The target was a DSBA-like thioredoxin domain-containing protein from Bacillota.

Target sequence: MRMAIRLTVFSDFVCPFCYIGEGLVEKLRQEPDLGVEVTWMPFQLNPATPPEGLTLAEYFGGRMPPDRLAMMHAELKARAGAMGLPMDPPPFICNTRRAHELAEFARDRGRLDAVVLPLFQAYFVQGRNLYEERVLGEAAEAAGLDPVEALAAVREGRYADQVDERLALAGRYGIHSVPTFIVNERYKIVGAQPYEVLRDALRSIAQEG

Starting minibinder sequence: GVEEFVQDPALYEAVKRVLREAGLTDEEIDRRLEDAYERVMKNGEDAIVFESENVFIALHPDGTLALIIKLN

Predicted complex (target, then binder):
């Protein structure tokens, strides 16, 4: 028996819990009783991040002591590792606007799912700046897209309005943190839950009809 | 305390925002979160922070918060 679930995931590529959320989504796709239809939506944790990025000290502004940050990174790395996801958070935060525009380019060509993991891993595994064209072109190529056409679209801002529109949708759902999962347009599940909690919540919601 | 225990600081702040919108004072919010933390540390099991018809909040032994909101 297969229970249909529409899962909209608001996410940002520099958010480590969103990267874990990608892993959770992939596990959900493998559940034999759930027919999960996933779409990714943009969110920007810090849209004011300059093209060169911010150090973690600049980004947190003293709100995150170095010891707590190190412990959080170790725990995140362990959690990702348990799902088979390598994670090595870099010492900076990058501007993700162009990555979200690339994701819209990919969506228009049916390759959104294919570009999401390469973008996360360019940042969380390779420590690269997602604002750089070389990084975006390689992610496009990994997703089976033409990198020349993808980069032209980003340079020309062809998908800028679509990103703005989807960011406004986040506002309408009251999205204040990511990842946030909207389930069947009826529930908002906030944060990267333990897998079994998320799965069981989706099963319960699906049974409500 | 509970603030240092919670894995995701942004989710911690989101929980507090939801509880304020539900009408709790900051003192009531802090008490519920600390009570849940004490139960988790004592029992090693999930502890409910807040539950209503439309909102479910729980603390897990690994420092993860559950926050589920019914839309409408």
């Amino acid at each position: 028996m297969r229970m249909a679930i529409r899962l909209t995931v608001f996410s940002d590529f520099v958010c480590p819990f969103c990267y874990i959320g990608e892993g959770l989504v992939e596990k959900l796709r493998q559940e034999p009783d759930l027919g999960v239809e996933v779409t990714w939506m943009p969110f920007q944790l810090n849209p004011a991040t300059p093209p060169e990025g911010l150090t973690l000290a600049e980004y947190f502004g003293g709100r995150m002591p170095p010891d707590r940050l190190a412990m959080m990174h170790a725990e995140l790395k362990a959690r990702a590792g348990a799902m088979g996801l390598p994670m090595d958070p870099p010492p900076f935060i990058c501007n993700t606007r162009r990555a979200h525009e690339l994701a819209e380019f990919a969506r228009d060509r049916g390759r959104l799912d294919a570009v999401v993991l390469p973008l996360f891993q360019a940042y969380f595994v390779q420590g690269r700046n997602l604002y750089e064209e070389r990084v975006l072109g390689e992610a496009a190529e990994a997703a089976g897209l033409d990198p020349v056409e993808a980069l032209a679209a980003v340079r020309e801002g062809r998908y800028a309005d679509q990103v703005d529109e989807r960011l406004a949708l986040a506002g309408r759902y009251g999205i204040h943190s990511v990842p946030t999962f909207i389930v069947n347009e009826r529930y908002k599940i906030v944060g990267a839950q333990p897998y079994e909690v998320l799965r069981d919540a989706l099963r319960s919601i699906a049974q409500e009809g | 305390g509970v603030e240092e225990f919670v894995q995701d600081p942004a989710l911690y702040e989101a929980v507090k925002r939801v509880l304020r919108e539900a009408g709790l004072t900051d003192e009531e919010i802090d008490r519920r979160l600390e009570d849940a933390y004490e139960r988790v540390m004592k029992n090693g099991e999930d502890a409910i922070v807040f539950e209503s018809e439309n909102v479910f909040i729980a603390l897990h032994p690994d420092g993860t918060l559950a926050l589920i909101i019914k839309l409408n």

Every structure and binding effect described here was predicted by computation, and none was measured.

## Candidate 1: P9L and L65F

With P9L and L65F, predicted binding stayed level with that of the starting design, which served as the reference. Pro9, in the binder's first helix, had only grazed the target's Met64, Arg68 and Met72, whereas leucine settled against Arg68. In the binder's third strand, Phe65 kept the hydrogen bond that Leu65 had made to the target's Gln193. That bond used the backbone, so it did not call for a particular side chain. Next door, binder Thr64 lost contact with the target's Pro194. Neither mutation was kept.

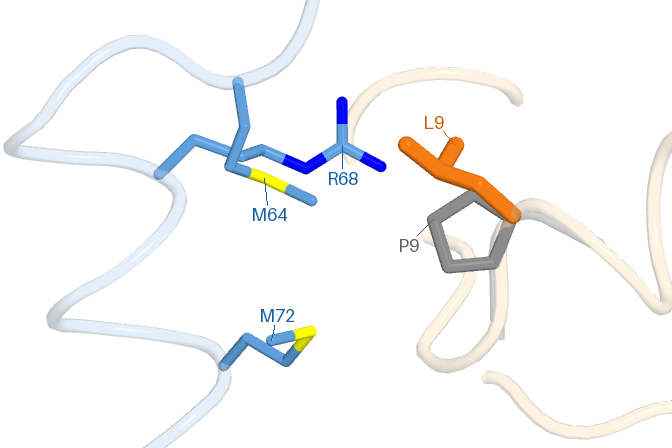
P9L near the target's Met64, Arg68 and Met72, with the old side chain in gray, the new one in orange and target residues in blue. In every panel, a dashed line is a polar contact in that particular model; some don't hold up in repeat predictions, and the text doesn't count them.

## Candidate 2: L71Y

L71Y left the design a weaker predicted binder than the reference. Leu71, just past the third strand, nestled among the target's Tyr173, Ile182, Arg186, Tyr187 and Lys188, and its backbone hydrogen-bonded to that of Arg186. Tyrosine preserved all of this and added a hydrogen bond to the backbone of Tyr173, although distant binder Val6 lost its backbone bond to the target's Arg68. The site may suit a compact aliphatic group better than a long, rigid ring, even one that brings an extra hydrogen bond. Leucine stayed.

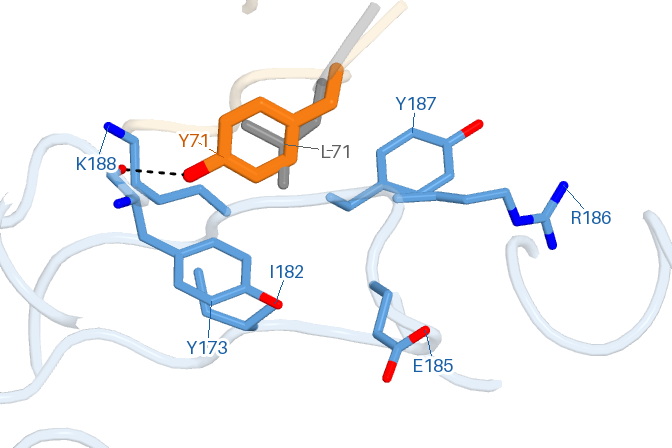
L71Y among the target's Tyr173, Ile182, Arg186, Tyr187 and Lys188.

## Candidate 3: D8S

The next mutation was D8S, and the computed result was a steep decline in binding. Asp8 sat in the loop leading into the first helix, against the target's Phe17. Serine still touched that ring, but Val6 again lost its bond to the target's Arg68, and the contacts alone hardly explained so large a drop. Aspartate just ahead of a helix often steadies the local backbone, and serine may have held this loop differently. The mutation was discarded.

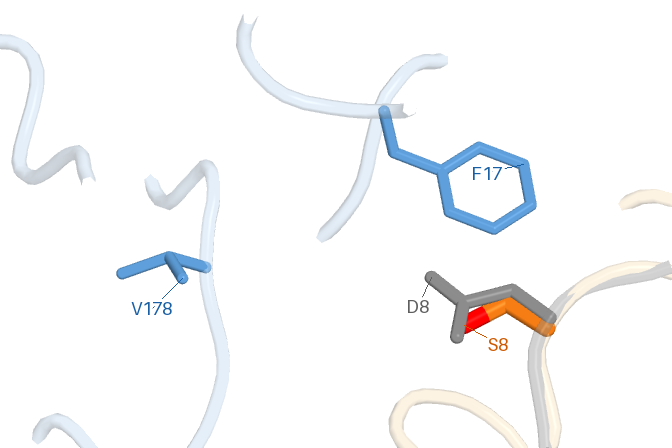
D8S beside the target's Phe17 and Val178.

## Candidate 4: T64D and I69W

Set against the reference, the variant carrying T64D and I69W was predicted to bind far less well. Both positions lay in the third strand, where Thr64 had rested on the target's Pro194, and Ile69 had met the target's Lys188 through both packing and a backbone hydrogen bond. The variant could not be placed on the target reliably, so there were no new contacts to interpret. A charge beside proline or a bulky indole in the paired strand could each have been disruptive, but this candidate could not separate the two. Both were dropped.

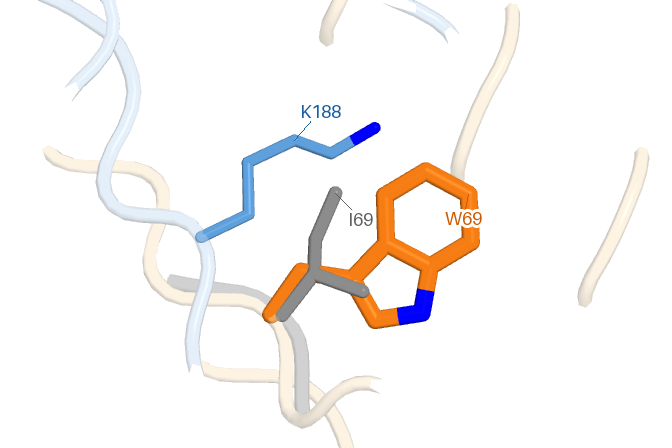
I69W shown with the target's Lys188.

## Candidate 5: A10S and I69V

Modelled binding held steady with A10S and I69V. In the first helix, Ala10 had merely brushed the target's Ser177, and serine's hydroxyl allowed a hydrogen bond to it. Val69 retained both the backbone pairing and the packing with the target's Lys188. Valine, like isoleucine, branches at the beta carbon and favors strands, which probably made it an easy substitute. The pair brought no net gain, and the reference was unchanged.

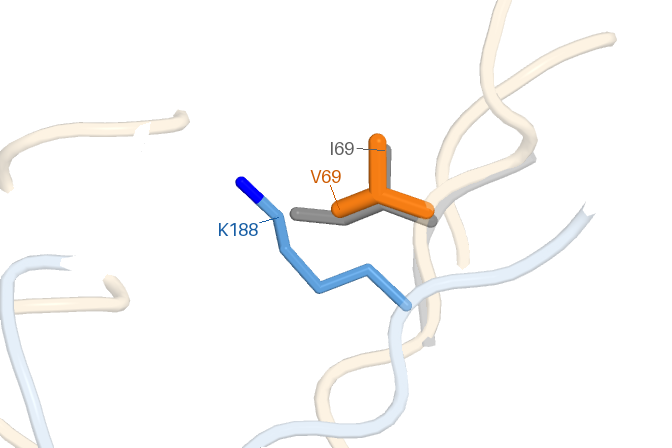
I69V next to the target's Lys188.

## Candidate 6: A14D

A14D made the design a stronger predicted binder. Ala14, a helical turn beyond position 10, had made only glancing contact with Ser177 in a target loop. Aspartate reached far enough to lie against that serine and hydrogen-bond to it. A carboxylate is a good acceptor for a hydroxyl or backbone amide, and this polar match probably accounted for the gain, which came even though binder Thr64 slipped away from the target's Pro194. The A14D design became the reference.

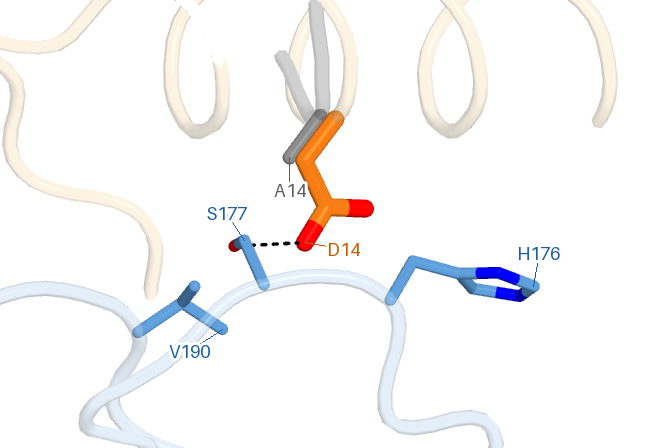
A14D facing the target's His176, Ser177 and Val190.

## Candidate 7: D14L

The same position was changed again with D14L, and predicted binding fell sharply. Leucine resembles aspartate in its branching, but its side chain cannot form hydrogen bonds. It lost the bond and the close fit with the target's Ser177, and only skimmed His176, Ser177 and Val190. Together with the alanine result, this suggested that the spot rewarded a polar partner rather than simply a larger side chain. Asp14 was retained.

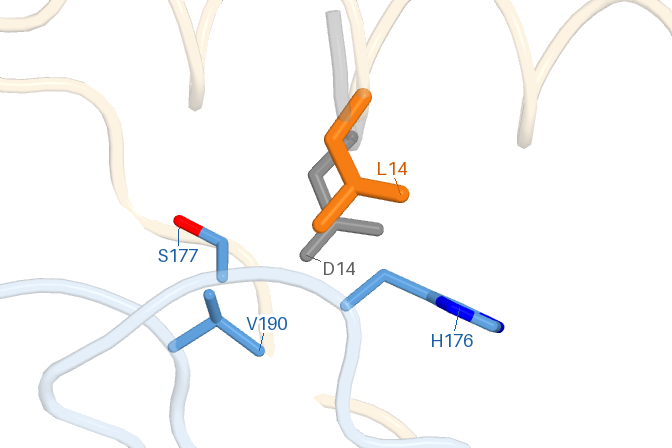
D14L near the target's His176, Ser177 and Val190.

## Candidate 8: I69Y

When the I69Y variant was compared with the reference, its computed binding was far inferior. Tyr69 kept the backbone hydrogen bond and the packing with the target's Lys188, so the contacts did not reveal the cause. The pattern at this position was more informative: valine had been tolerated, while both candidates with an aromatic ring fared very poorly. A large ring may crowd the paired strands or disturb the binder's own packing, though only tyrosine was tested alone. Ile69 stayed.

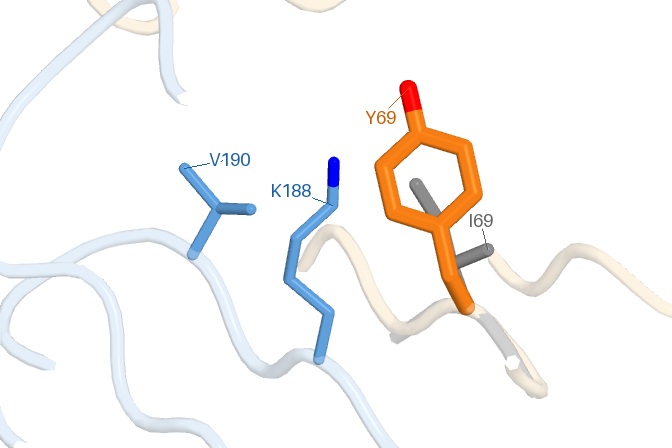
I69Y alongside the target's Lys188 and Val190.

## Candidate 9: I68T

Given I68T, predicted binding remained about the same. Ile68, in the third strand, had leaned on the target's Ile189. The smaller, more polar threonine made only light contact with the target's Tyr187, Lys188, Ile189 and Gln193, while binder Thr64 returned to Pro194. Threonine is also beta-branched, so perhaps preserving the strand's shape mattered more here than close hydrophobic contact. The mutation was not carried forward.

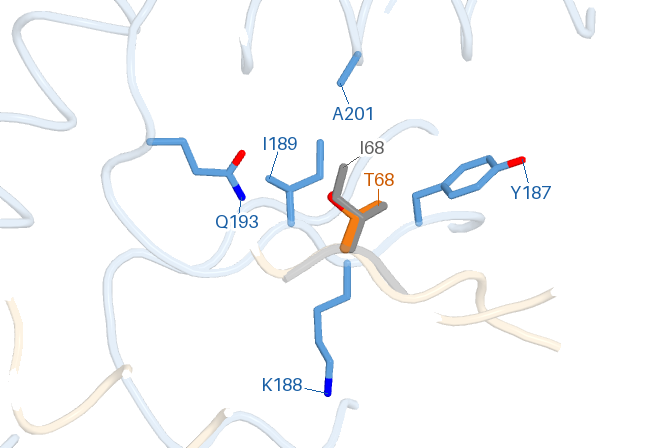
I68T with the target's Tyr187, Lys188, Ile189, Gln193 and Ala201.

## Candidate 10: L65A and I68V

L65A and I68V left the design an equally good binder in the predictions. Ala65 maintained the backbone hydrogen bond to the target's Gln193, and Val68 still sat against Ile189. Both side chains had been trimmed at no apparent cost, which suggested that the full bulk of neither was needed at the interface. The reference stayed as it was.

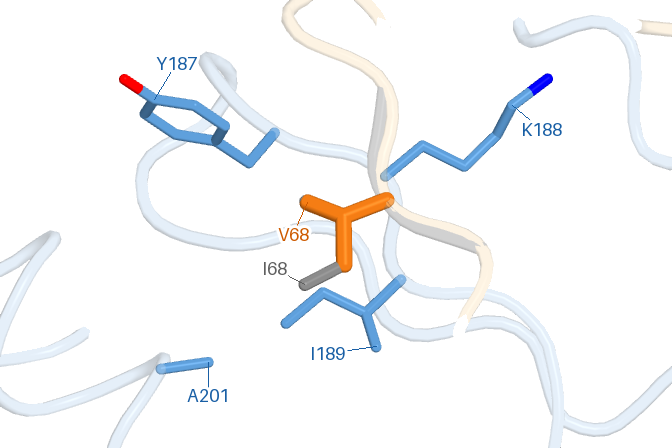
I68V beside the target's Tyr187, Lys188, Ile189 and Ala201.

## Candidate 11: L67Y and L71I

L67Y and L71I were introduced together, and the predicted outcome was a decline in binding. Like the leucine before it, Tyr67 in the third strand paired backbones with the target's Val190 and packed against it. Ile71 kept the contacts with the target's Tyr173, Ile182, Arg186 and Tyr187, including the backbone bond to Arg186, and also reached Lys188, which Leu71 no longer did in this reference. Binder Thr64 regained the target's Pro194 as well.

Nothing in these contacts accounted for the decline. The ring at 67 or the shifted branch point at 71 may have fitted less comfortably, and neither was kept.

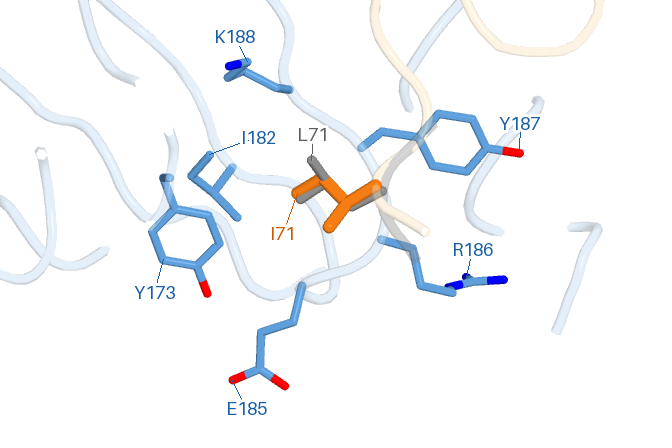
L71I among the target's Tyr173, Ile182, Arg186, Tyr187 and Lys188.

## Candidate 12: A10L and L71A

The variant with A10L and L71A was modelled as binding less well than the reference. Leu10 gained little over alanine, passing only lightly by the target's Leu45 and Ser177. Ala71 held on to Arg186, backbone bond included, but was too short to reach the target's Tyr173, Ile182 and Tyr187. Vacating that hydrophobic patch was a plausible cause, although a contribution from A10L could not be excluded. Both mutations were set aside.

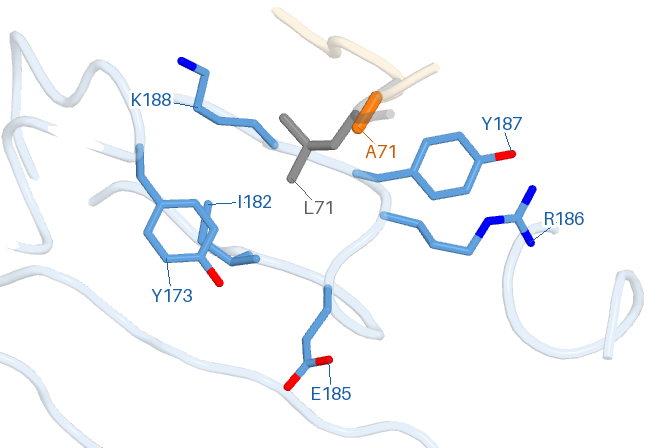
L71A with the target's Tyr173, Ile182, Arg186, Tyr187 and Lys188.

## Candidate 13: L65V

Computed binding stayed level with L65V. Valine preserved the backbone hydrogen bond to the target's Gln193, just as phenylalanine and alanine had, and binder Thr64 touched the target's Pro194 again. This single mutation supported the idea that position 65 met the target mainly through its backbone. It was not adopted.

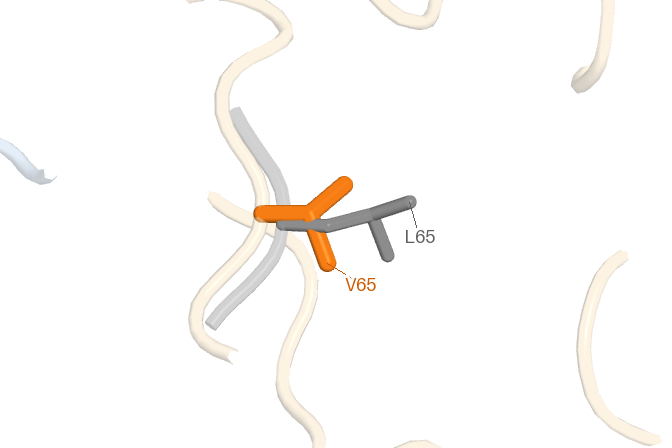
L65V, with no target residue close enough to be drawn.

## Candidate 14: D8N

D8N produced a binder predicted to be about as good as the reference. Asparagine lay against the target's Phe17 as aspartate had. The two have nearly the same shape, but asparagine is neutral, so the negative charge appeared dispensable. In light of the serine result, the size and hydrogen-bonding geometry of the side chain seemed more important. The reference kept Asp8.

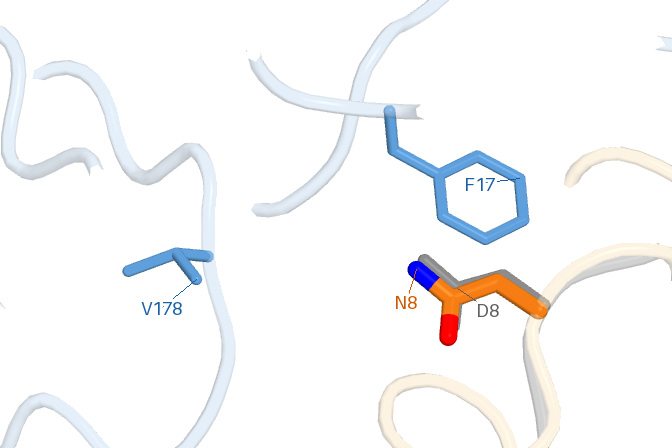
D8N beside the target's Phe17 and Val178.

## Candidate 15: D8I

Position 8 then received D8I, and expected binding declined. Isoleucine also contacted the target's Phe17, and a hydrophobic group might have seemed a natural partner for that ring. Yet every residue tried here touched Phe17, so that contact could not explain their differences. Aspartate and asparagine both carry a flat polar group at the same distance from the backbone, which may have supported the loop in a way that serine and isoleucine could not. The mutation was discarded.

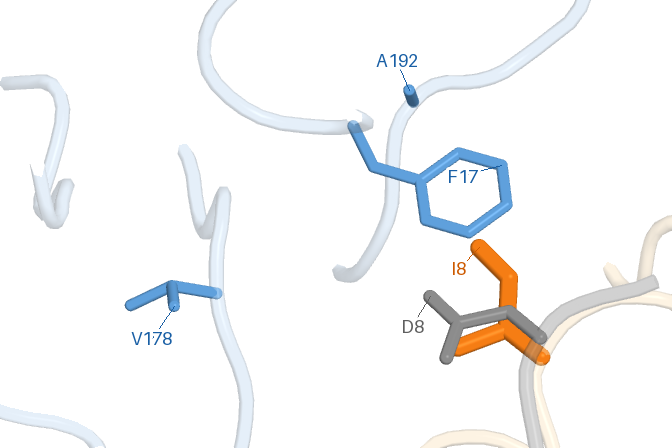
D8I near the target's Phe17, Val178 and Ala192.

## Candidate 16: A22L and L65M

Against the reference, the variant with A22L and L65M showed superior predicted binding. Position 22, in the first helix, had no lasting contact with the target as either alanine or leucine, and Met65 made the familiar backbone bond to the target's Gln193. The gains appeared elsewhere: binder Gln7 came to rest against the target's Leu76, and Thr64 against Pro194.

The Thr64 contact had come and gone without tracking the outcomes, so it was a weak explanation. The new side chains may have adjusted the binder's internal packing and thus how it sat on the target, but neither could be credited alone. Both were kept.

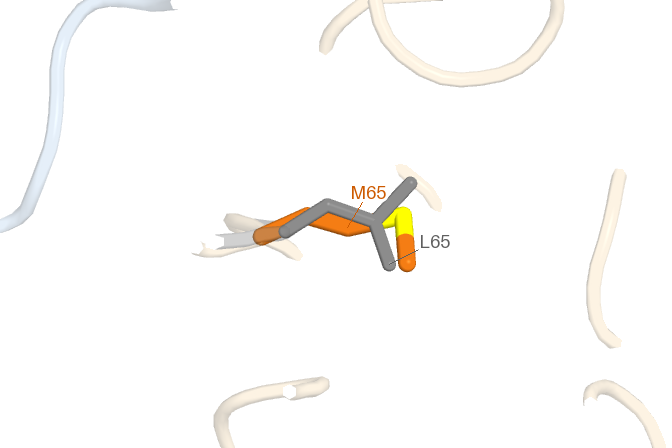
L65M, which has no target residue near enough to be shown.

## The final design

The best design was candidate 16, carrying A14D, A22L and L65M. It was predicted to bind far better than the starting design, with a confidently modelled interface.

Final sequence: GVEEFVQDPALYEDVKRVLRELGLTDEEIDRRLEDAYERVMKNGEDAIVFESENVFIALHPDGTMALIIKLN

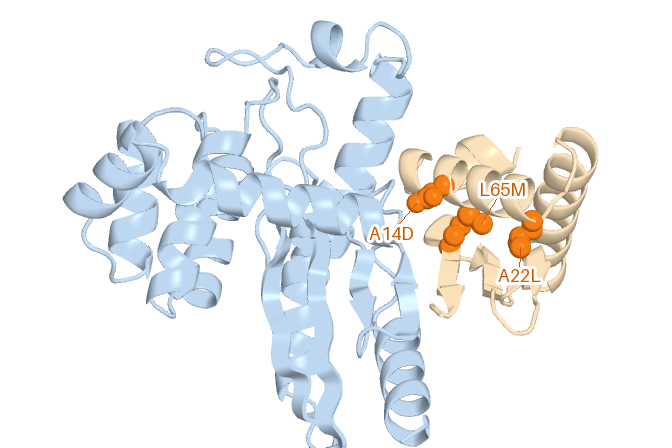
The whole final complex, with the target in pale blue, the binder in pale orange and the side chains that differ from the start as orange spheres.

## What this target wants from a binder

The predictions favored a binder strand running along the target's Arg186 to Gln193, held by backbone hydrogen bonds from positions 65, 67, 69 and 71. Position 69 suited a modest beta-branched residue, isoleucine or valine. Leucine did best at 71, against the target's Tyr173, Ile182 and Tyr187, and candidates with tyrosine, isoleucine or alanine there all fared worse. Position 68 tolerated smaller beta-branched residues, and 65 accepted nonpolar side chains of many sizes, with methionine appearing alongside Leu22 in the best design. Binder His60 and Thr64 met the target's Pro194, and Lys70 met Tyr187.

On the helical side, the predictions favored aspartate at 14 to hydrogen-bond with the target's Ser177, and aspartate or asparagine at 8 beside Phe17. Binder Glu3, Gln7, Leu11 and Arg17 added contacts with the target's Arg68, Arg79, Val190 and His176 respectively, but were never varied.

The predictions argued against aromatic rings at 69 and 71, leucine at 14, and serine or isoleucine at 8, and less certainly against tyrosine at 67 or aspartate at 64, which were tried only in pairs. An added contact did not ensure better computed binding, and the shape and polarity of each side chain seemed the better guide.